# Fitting an antibody around an exposed hydrophobic loop

How do you grip a loop that is both greasy and polar? The loop at this site displays a phenylalanine and an isoleucine, followed by glycines that offer little but backbone. A binder has to cover the hydrocarbon without stranding the peptide groups it takes out of water.

The target is a DUF4177 domain-containing protein from Metallibacterium, possibly just one domain of it.

Target sequence: MRAGHFFHIENANMTADDIRFEYQVIQLKPAFIGGVTDDALQAALNAAGREGWELVQILYAQNPDLGMRLVCKRAR

Starting antibody Fv: VH: QVQLLQSGAELVRPGASVTLSCKASGYTFTNYAYHWVKQTPVRGLDWIGAFIPIKNKIASNQKVKGRAILTADKSSSTAYMELRSLTSEDSAVYYCTRTSLDGKDSVWGTGTTVTVSS VL: DVLMTQTPLSLPVSLGGQASISCRSSQSPEDEYISIVREWYLQKPGQSPKLLIYKESNRASGVPDRFSGSGSGTDFTLKISRVETEDLGVYYCFQIGDEQHTFGGGTKLEIK

Here is the predicted structure of the unmutated complex.
């Protein structure tokens, strides 16, 4: 009984085969002056989050005025 | 001591072109955005286009699509706007303005009057 | 094309009173993740325009704290408390996008 319950708990844990990710890159272009705004970033994050995407990292050029890329993942 | 010196008044005929100049002094020319702005009594301020020399980045109003050519000469610290195929609707005061790339500072020239008449 | 609606066209106020000027844009950052920066300018009679507010709500250097900007989405507003005679002129909103930038039609501030 306890061994069966213990095996049941082990099967409930996600395995490497159960945890697979797909990735999306979202490009945010800056305003002509003033860079990428917080409102645009917030909108992109919320839109991605509504579809199950989690932010992994923000990538940008050394000059943020050249824009940002949001690297997102979600389980598939 | 930051100044934008604009070229003098222009009287031109319909169908011609005009080139307006905006000479910068007192700062490093290439590190700013340069906007061109039209003003008439009826419509007020109208943005025409902008150029950021250090980024080689240009944008222009779709209403002047293909008629406005924005350039700069780094050696003379001068921004230019050529406006082609002029009509009476182009009669206006034209400003150049310089904006810092962080948006905090904006300096305007005194304007150039362009009169298009037949 | 981005449409910008600025209201009112004319704004009479008493000295020491409050003024409120609004702009509405057809373009919102939520529509295409477009970064949009909003500014306010004052053109006093016989002068070139001068920057009052940059990036929505930041006062430009030398601008008194009785000027305040706010807004989100499609709408943004300039408020002026304790209006003074040197505040007379035409106010313009301006929206900076990635490729298109648009002035409002202007609001003439007048003393009653």
């Amino acid at each position: 009984m306890r061994a069966g319950h213990f095996f049941h708990i082990e099967n409930a844990n996600m395995t490497a085969d159960d945890i697979r990710f797909e990735y999306q890159v979202i490009q945010l272009k800056p305003a002509f002056i003033g860079g990428v705004t917080d409102d645009a970033l917030q909108a992109a994050l919320n839109a991605a989050g509504r579809e199950g995407w989690e932010l992994v990292q923000i990538l940008y050029a050394q000059n943020p005025d050249l824009g940002m890329r949001l690297v997102c993942k979600r389980a598939r | 001591q930051v100044q934008l010196l604009q070229s003098g008044a222009e009287l031109v005929r319909p169908g011609a072109s005009v080139t307006l100049s905006c000479k910068a002094s007192g700062y490093t020319f290439t590190n700013y955005a340069y906007h061109w702005v039209k003003q008439t009594p009826v419509r007020g301020l109208d943005w025409i286009g902008a150029f950021i020399p250090i980024k080689n980045k240009i944008a222009s109003n779709q209403k002047v699509k293909g008629r406005a050519i924005l350039t700069a000469d780094k050696s003379s610290s001068t921004a230019y706007m050529e406006l082609r195929s002029l009509t009476s609707e182009d009669s206006a005061v034209y400003y150049c303005t310089r904006t810092s790339l962080d948006g905090k500072d904006s300096v305007w020239g005194t304007g150039t009057t362009v009169t298009v008449s037949s | 094309d981005v449409l910008m609606t600025q209201t009112p066209l004319s704004l009479p106020v008493s000295l020491g009173g409050q003024a409120s000027i609004s702009c509405r844009s057809s373009q919102s950052p939520e529509d295409e993740y477009i970064s949009i920066v909003r500014e306010w300018y004052l053109q006093k009679p016989g002068q070139s325009p001068k920057l009052l507010i940059y990036k929505e709500s930041n006062r430009a250097s030398g601008v008194p704290d009785r000027f305040s900007g706010s807004g989100s989405g499609t709408d943004f507003t300039l408020k002026i408390s304790r209006v003074e005679t040197e505040d007379l002129g035409v106010y313009y909103c301006f929206q900076i996008g990635d490729e298109q930038h648009t002035f409002g039609g202007g609001t003439k501030l007048e003393i009653k």

Numbering runs sequentially along VH, VL and the target. All structures and binding outcomes here are computed, and none has been measured. Each trial mutates the parent sequence, meaning the best design so far.

## The target loop and its surroundings

Problem. Trial 1 combines VH K57W/T99V with VL E30P/S35Q. In the parent, VH K57 rests on target F32 and VH T99 on target I33. VL E30 grazes target A43, while VL S35 nestles against the loop, hydrogen bonding to the backbone of target K29 and T37. Do these mutations improve predicted binding, or are they a liability?

Solution. They are a large liability, and the complex cannot be placed reliably. Glutamine may be too long for the serine's niche, but any of the four could be responsible.

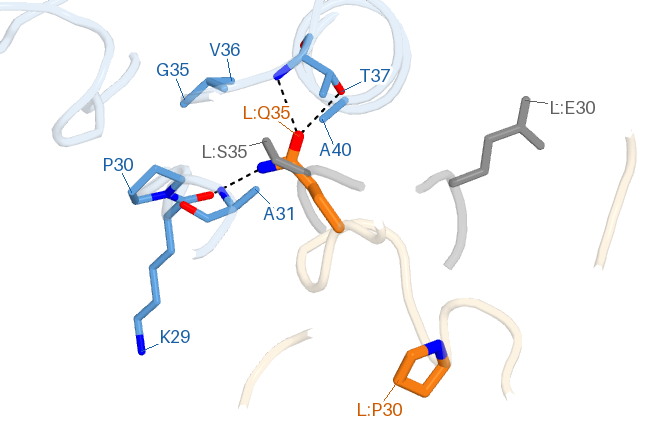
VL S35Q/E30P near target K29, P30, A31 and T37, with old side chains gray, new ones orange and target residues blue. In every panel, a dashed line is a polar contact in that particular model; only those that persist from model to model count as bonds in the text.

Problem. Trial 2 is VH H35V/L101Y. Both original residues brush target I33, and the leucine also skims G34. Would you keep this variant or drop it?

Solution. Either way; predicted binding hardly shifts, so the parent stays. The valine makes no steady contact, and the tyrosine's backbone hydrogen bonds to that of target G34. VL V37 and VL K55 gain contacts, but VH A33 and VH K57 lose theirs, so the changes may cancel.

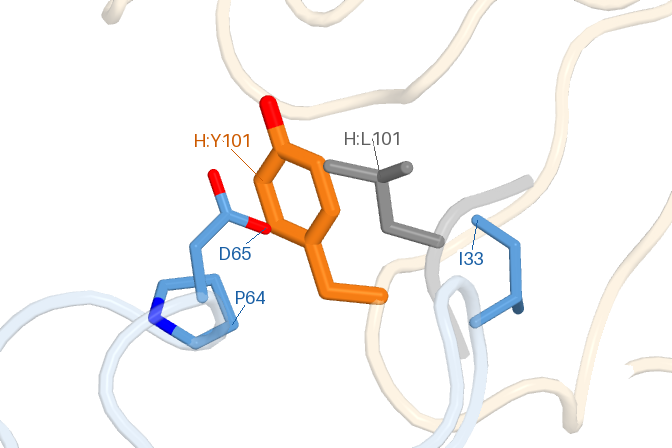
VH L101Y with target I33, P64 and D65.

Problem. Trial 3 is VL I96E, replacing an isoleucine that leans on target F32. Does it strengthen modelled binding?

Solution. No, binding stays about the same, and the parent stands. The glutamate touches target F32 and I33 and hydrogen bonds to their backbone, while VL D98 gains a salt bridge to target K29. The cost of removing water from a carboxylate may offset those bonds.

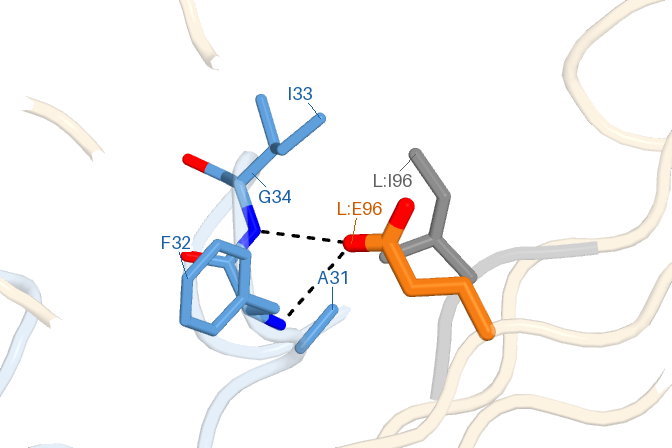
VL I96E beside target A31, F32, I33 and G34.

Problem. Trial 4 is VH I52N/I58T/S100T/G103K. VH I52 lies against target F32, which VH I58 grazes; VH S100 and G103 brush target I33. Is this set a predicted improvement or a liability?

Solution. It's a liability, with no dependable binding geometry. Adding polar groups around two hydrophobic side chains is a plausible cause, though no mutation is isolated.

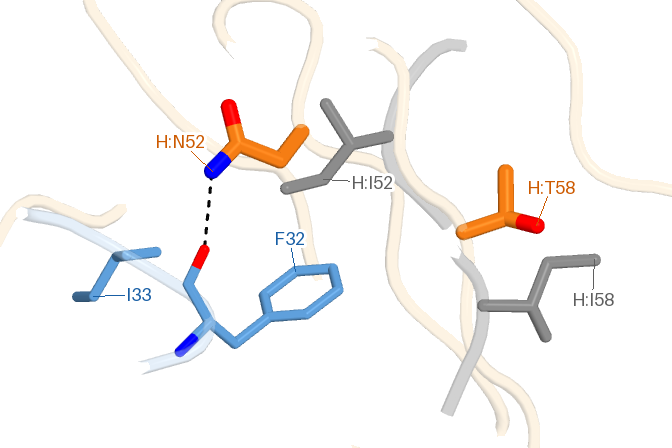
VH I52N/I58T near target F32 and I33.

Problem. Trial 5 is VL I34V/H101K. The isoleucine skims target A40, and the histidine contacts target F32. Would you keep it or drop it?

Solution. Drop it; predicted binding suffers and the arrangement becomes uncertain. A lysine charge may sit poorly beside the phenyl ring, although the valine could also contribute.

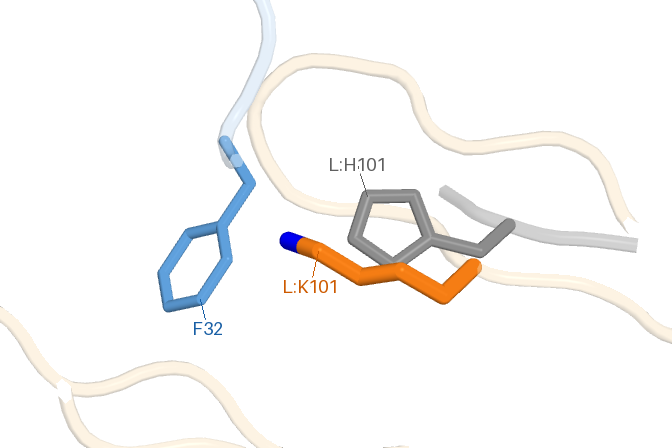
VL H101K beside target F32.

## The target's strand, helix and acidic flank

Problem. Trial 6 is VL Y33L/I34Y/I36T/I96W. VL Y33 spans target I26, L28 and the helix alanines A43, A44 and A47. VL I34 and I36 lightly touch target A40 and T37, respectively, and VL I96 meets target F32. Does this strengthen computed binding?

Solution. No, it gets weaker, and no convincing complex emerges. Tryptophan might crowd target F32, or the rebuilt CDR-L1 might fit poorly.

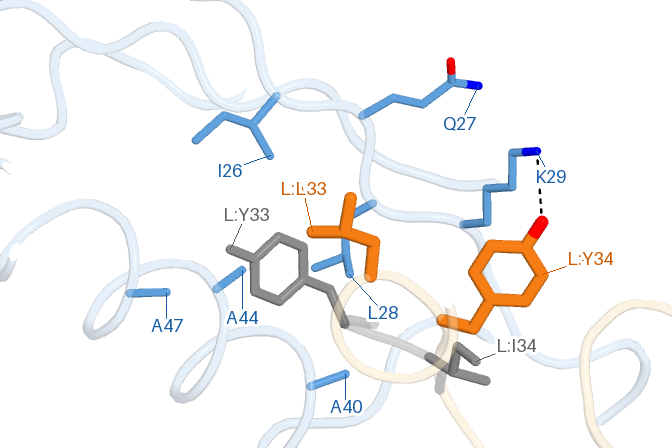
VL Y33L/I34Y near target I26, L28, A40, A44 and A47.

Problem. Trial 7 joins VH A33D/F51N/S100N to VL Y33R. VH A33 contacts target I33, VH F51 and S100 graze target F32 and I33, and VL Y33 covers the strand and helix. Improvement or liability?

Solution. A severe liability in the prediction, which finds no trustworthy fit. Charges introduced against two nonpolar patches are reasonable suspects.

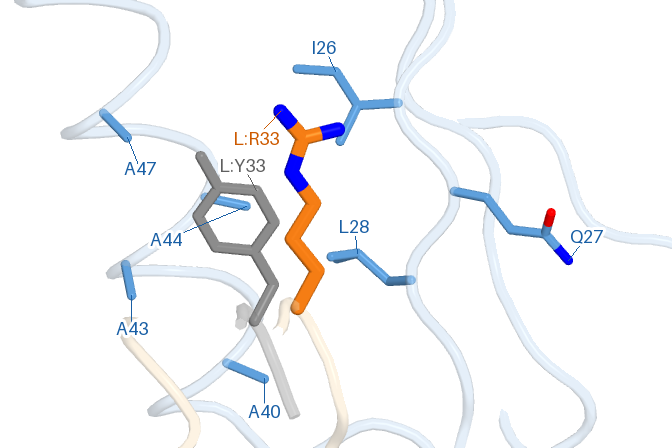
VL Y33R facing target I26, L28, A43, A44 and A47.

Problem. Trial 8 pairs VH K55R with VL H101F. The lysine forms a salt bridge with target D65, and the histidine adjoins target F32. Keep or drop?

Solution. Either way; expected binding is much the same, and the parent remains. Arginine preserves the bridge and reaches target P64, while phenylalanine still contacts target F32. Each probably does its predecessor's job.

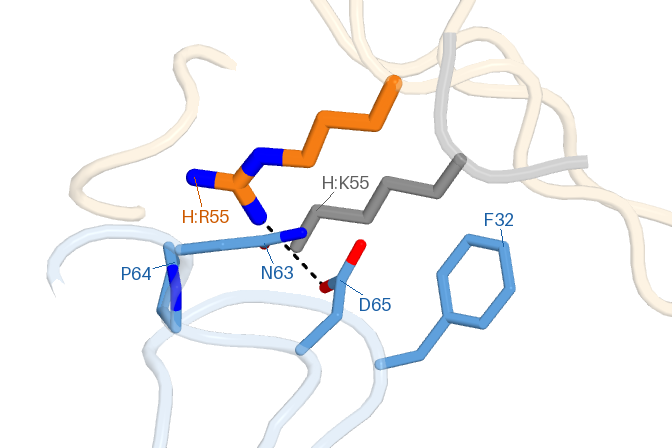
VH K55R with target F32, N63, P64 and D65.

Problem. Trial 9 pairs VH I52L, at a contact with target F32, with VL Y33N, at the broad contact with strand and helix. Does predicted binding strengthen?

Solution. No, it holds about level, and the parent is retained. Leucine maintains the F32 contact. Asparagine loses the helix but touches target L28 and makes a backbone hydrogen bond with target K29, and VH L101 gains one with target G34. These may compensate, suggesting that the tyrosine is replaceable.

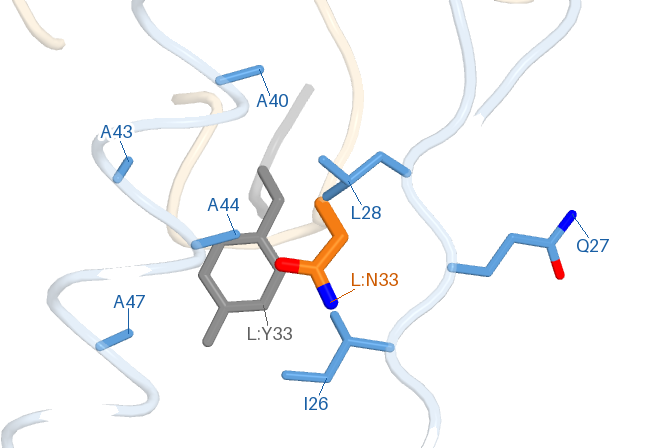
VL Y33N near target I26, L28, A43, A44 and A47.

Problem. Trial 10 combines VH I58E/A59F/G103R with VL Y33I. VH A59 sits against target F32, VH I58 and G103 skim target F32 and I33, and VL Y33 lies across strand and helix. Improvement or liability?

Solution. A major predicted liability, leaving the binder without a reliable position. A ring may not fit in the alanine's space, though the other mutations cloud the cause.

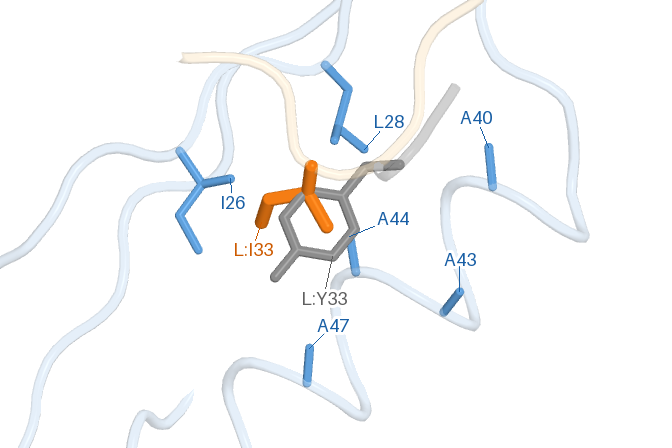
VL Y33I near target I26, L28, A43, A44 and A47.

## The pocket around target F32

Problem. Trial 11 is VH A50S/T99N with VL I36Q/V37D. The VH residues contact target F32 and I33, respectively. Both VL residues brush target T37, and the valine also skims target A31, I33 and G34. Would you keep it?

Solution. Drop it; modelled binding suffers, with no clear docking arrangement. Every mutation adds polarity, which may weaken the cover over the loop's hydrophobic tip.

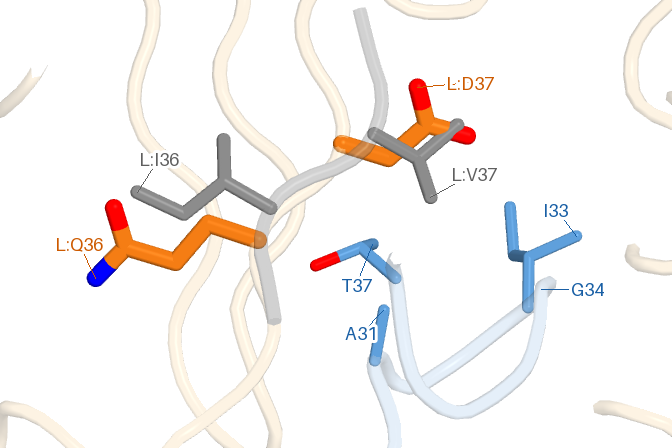
VL V37D/I36Q near target A31, I33, G34 and T37.

Problem. Trial 12 is VL D98I, where the aspartate only grazes target K29 through F32. Does it strengthen predicted binding?

Solution. No, binding is essentially unchanged, as is the parent. Isoleucine settles against target K29, a contact probably too peripheral to matter.

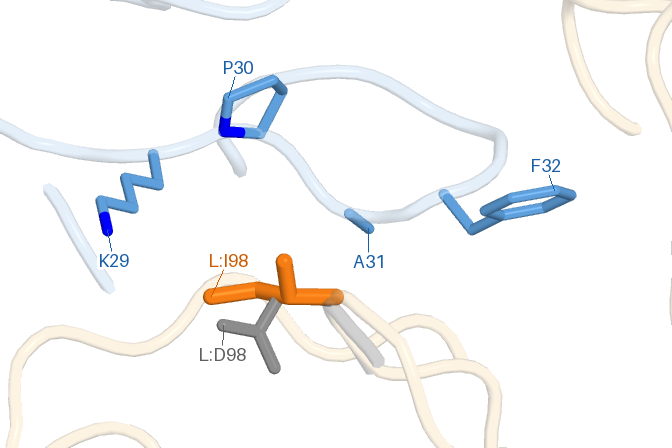
VL D98I beside target K29, P30, A31 and F32.

Problem. Trial 13 is VH K55I/A59W. The lysine pairs with target D65, and the alanine borders target F32. Improvement or liability?

Solution. A large liability by computation, and the pose is unresolved. Isoleucine cannot form the salt bridge, and tryptophan may crowd the pocket. Both trials with a ring at VH 59 fare badly, but neither isolates it.

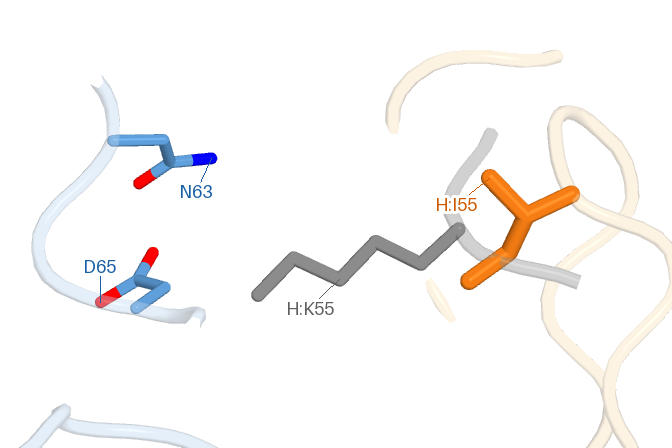
VH K55I, laid onto the parent's pose, near target N63 and D65.

Problem. Trial 14 is VH A50P, changing another alanine that touches target F32. Keep or drop?

Solution. Drop it; predicted binding suffers badly, and no credible complex forms. This mutation alone is responsible. Proline removes a backbone NH and restricts the chain, which probably distorts this wall of the pocket.

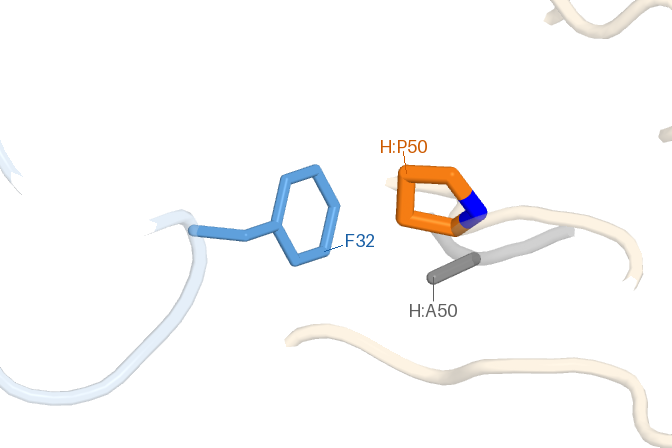
VH A50P, laid onto the parent's pose, beside target F32.

Problem. Trial 15 is VL I96E/H101L. Both original side chains contact target F32. Does the pair strengthen modelled binding?

Solution. Yes, and this becomes the parent sequence. Glutamate lies along target A31, F32 and I33 and hydrogen bonds to the backbone of F32, I33 and G34. Leucine keeps the F32 contact, and VH I52 now reaches target I33. Since I96E alone is neutral, leucine evidently matters, perhaps by letting the loop seat against the carboxylate. Whether it would help alone is untested.

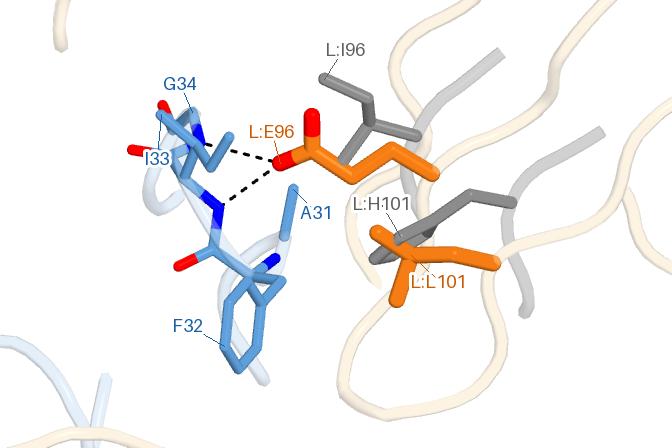
VL I96E/H101L around target A31, F32, I33 and G34.

## The glycine stretch and its neighbors

Problem. Trial 16 combines VH L101V with VL I34V/S35R/D98G. VH L101 grazes target I33, VL I34 contacts target K29, and VL D98 skims target K29 through F32. VL S35 hydrogen bonds to the backbone of target K29, G35 and T37. Improvement or liability?

Solution. A serious predicted liability, with no dependable pose. As in trial 1, a long side chain may overfill the serine's niche, but again it has company.

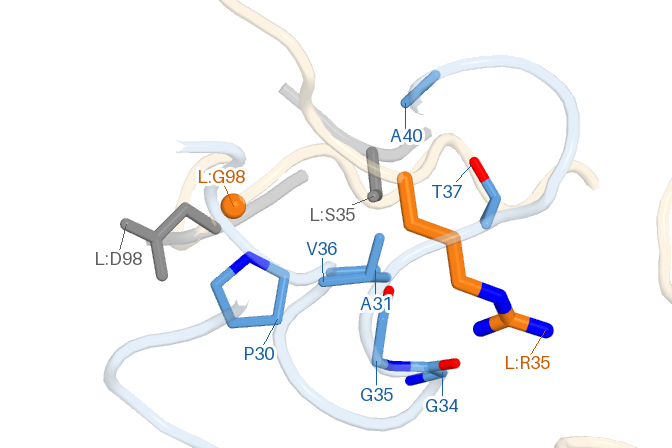
VL S35R/D98G, laid onto the parent's pose, near target P30, A31, G35 and T37.

Problem. Trial 17 is VL V37Y. The valine makes only glancing contact with target A31, G34 and T37. Would you keep the variant?

Solution. Keep it; predicted binding improves, making this the new parent. Tyrosine covers target A31, G34, G35 and T37 and hydrogen bonds to the G35 backbone. Glycines likely leave room for a flat ring to approach closely. VH K55 and K57 also gain hydrogen bonds to the target backbone, while VL Y33 and S35 lose theirs to target K29.

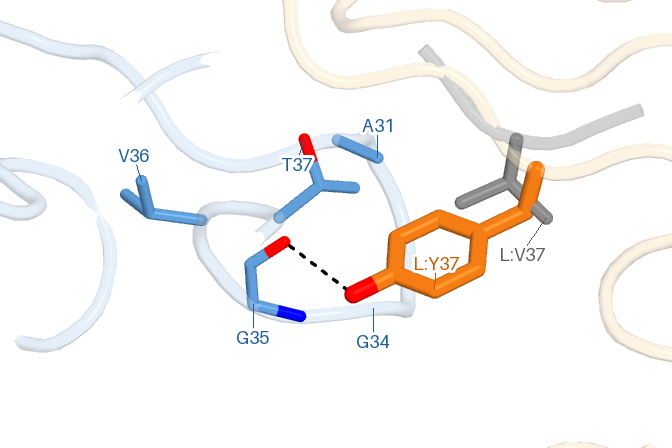
VL V37Y with target A31, G34, G35, V36 and T37.

Problem. Trial 18 combines VH K55R/G103F with VL I36V/E99D. VH K55 now hydrogen bonds to the backbone of target I33, and VL I36 brushes target T37. VH G103 and VL E99 have no steady contact. Does computed binding strengthen?

Solution. Yes, and all four mutations are carried forward. Arginine keeps its backbone bond, touches target P64 and forms a salt bridge with target D65. Phenylalanine covers target I33 and G34, and VH L101 closes on target I33, though VL S35 loses touch with target A31. The mutated VL positions engage the target no more than before, so the VH pair is the likelier cause, but neither is isolated.

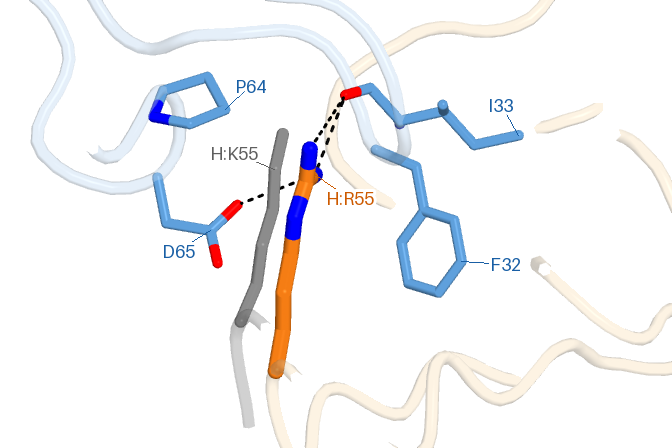
VH K55R with target F32, I33, P64 and D65.

## The whole interface

The best design comes from trial 18 and carries VH K55R/G103F and VL I36V/V37Y/I96E/E99D/H101L. It is predicted to bind far better than the starting design, with moderate confidence in the interface.

Final sequence: VH: QVQLLQSGAELVRPGASVTLSCKASGYTFTNYAYHWVKQTPVRGLDWIGAFIPIRNKIASNQKVKGRAILTADKSSSTAYMELRSLTSEDSAVYYCTRTSLDFKDSVWGTGTTVTVSS VL: DVLMTQTPLSLPVSLGGQASISCRSSQSPEDEYISVYREWYLQKPGQSPKLLIYKESNRASGVPDRFSGSGSGTDFTLKISRVETEDLGVYYCFQEGDDQLTFGGGTKLEIK

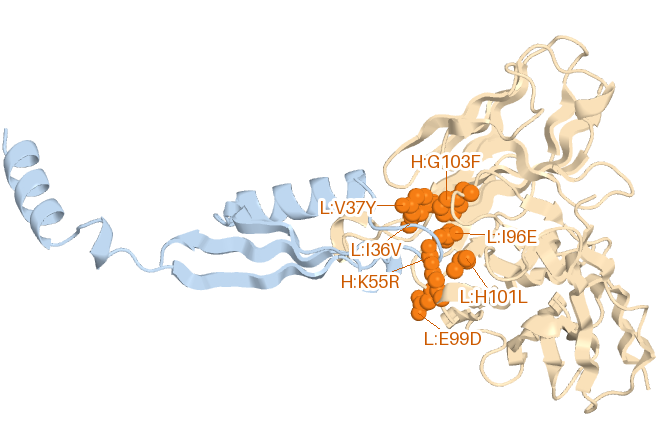
The final complex, with the target pale blue, the binder pale orange and side chains that differ from the start as orange spheres.

So what does this target want? The predictions favor a close, largely nonpolar enclosure for target F32 and I33: small residues at VH A33, A50, A59 and T99, with larger hydrophobic ones at VH I52, L101 and F103 and at VL L101. For the loop's backbone they favor VL E96, in company with VL L101, along with VL G97, a compact VL S35 and tyrosine at VL 37, the clearest single gain. Positive side chains at VH 55 and 57 suit target D65. VL Y33 covers the helix, though it appears negotiable.

The predictions argue directly against proline at VH 50. More tentatively, because those mutations come in groups, they discourage rings at VH 59, long side chains at VL 35, and new charges against the hydrophobic tip where no hydrogen-bonding partner awaits.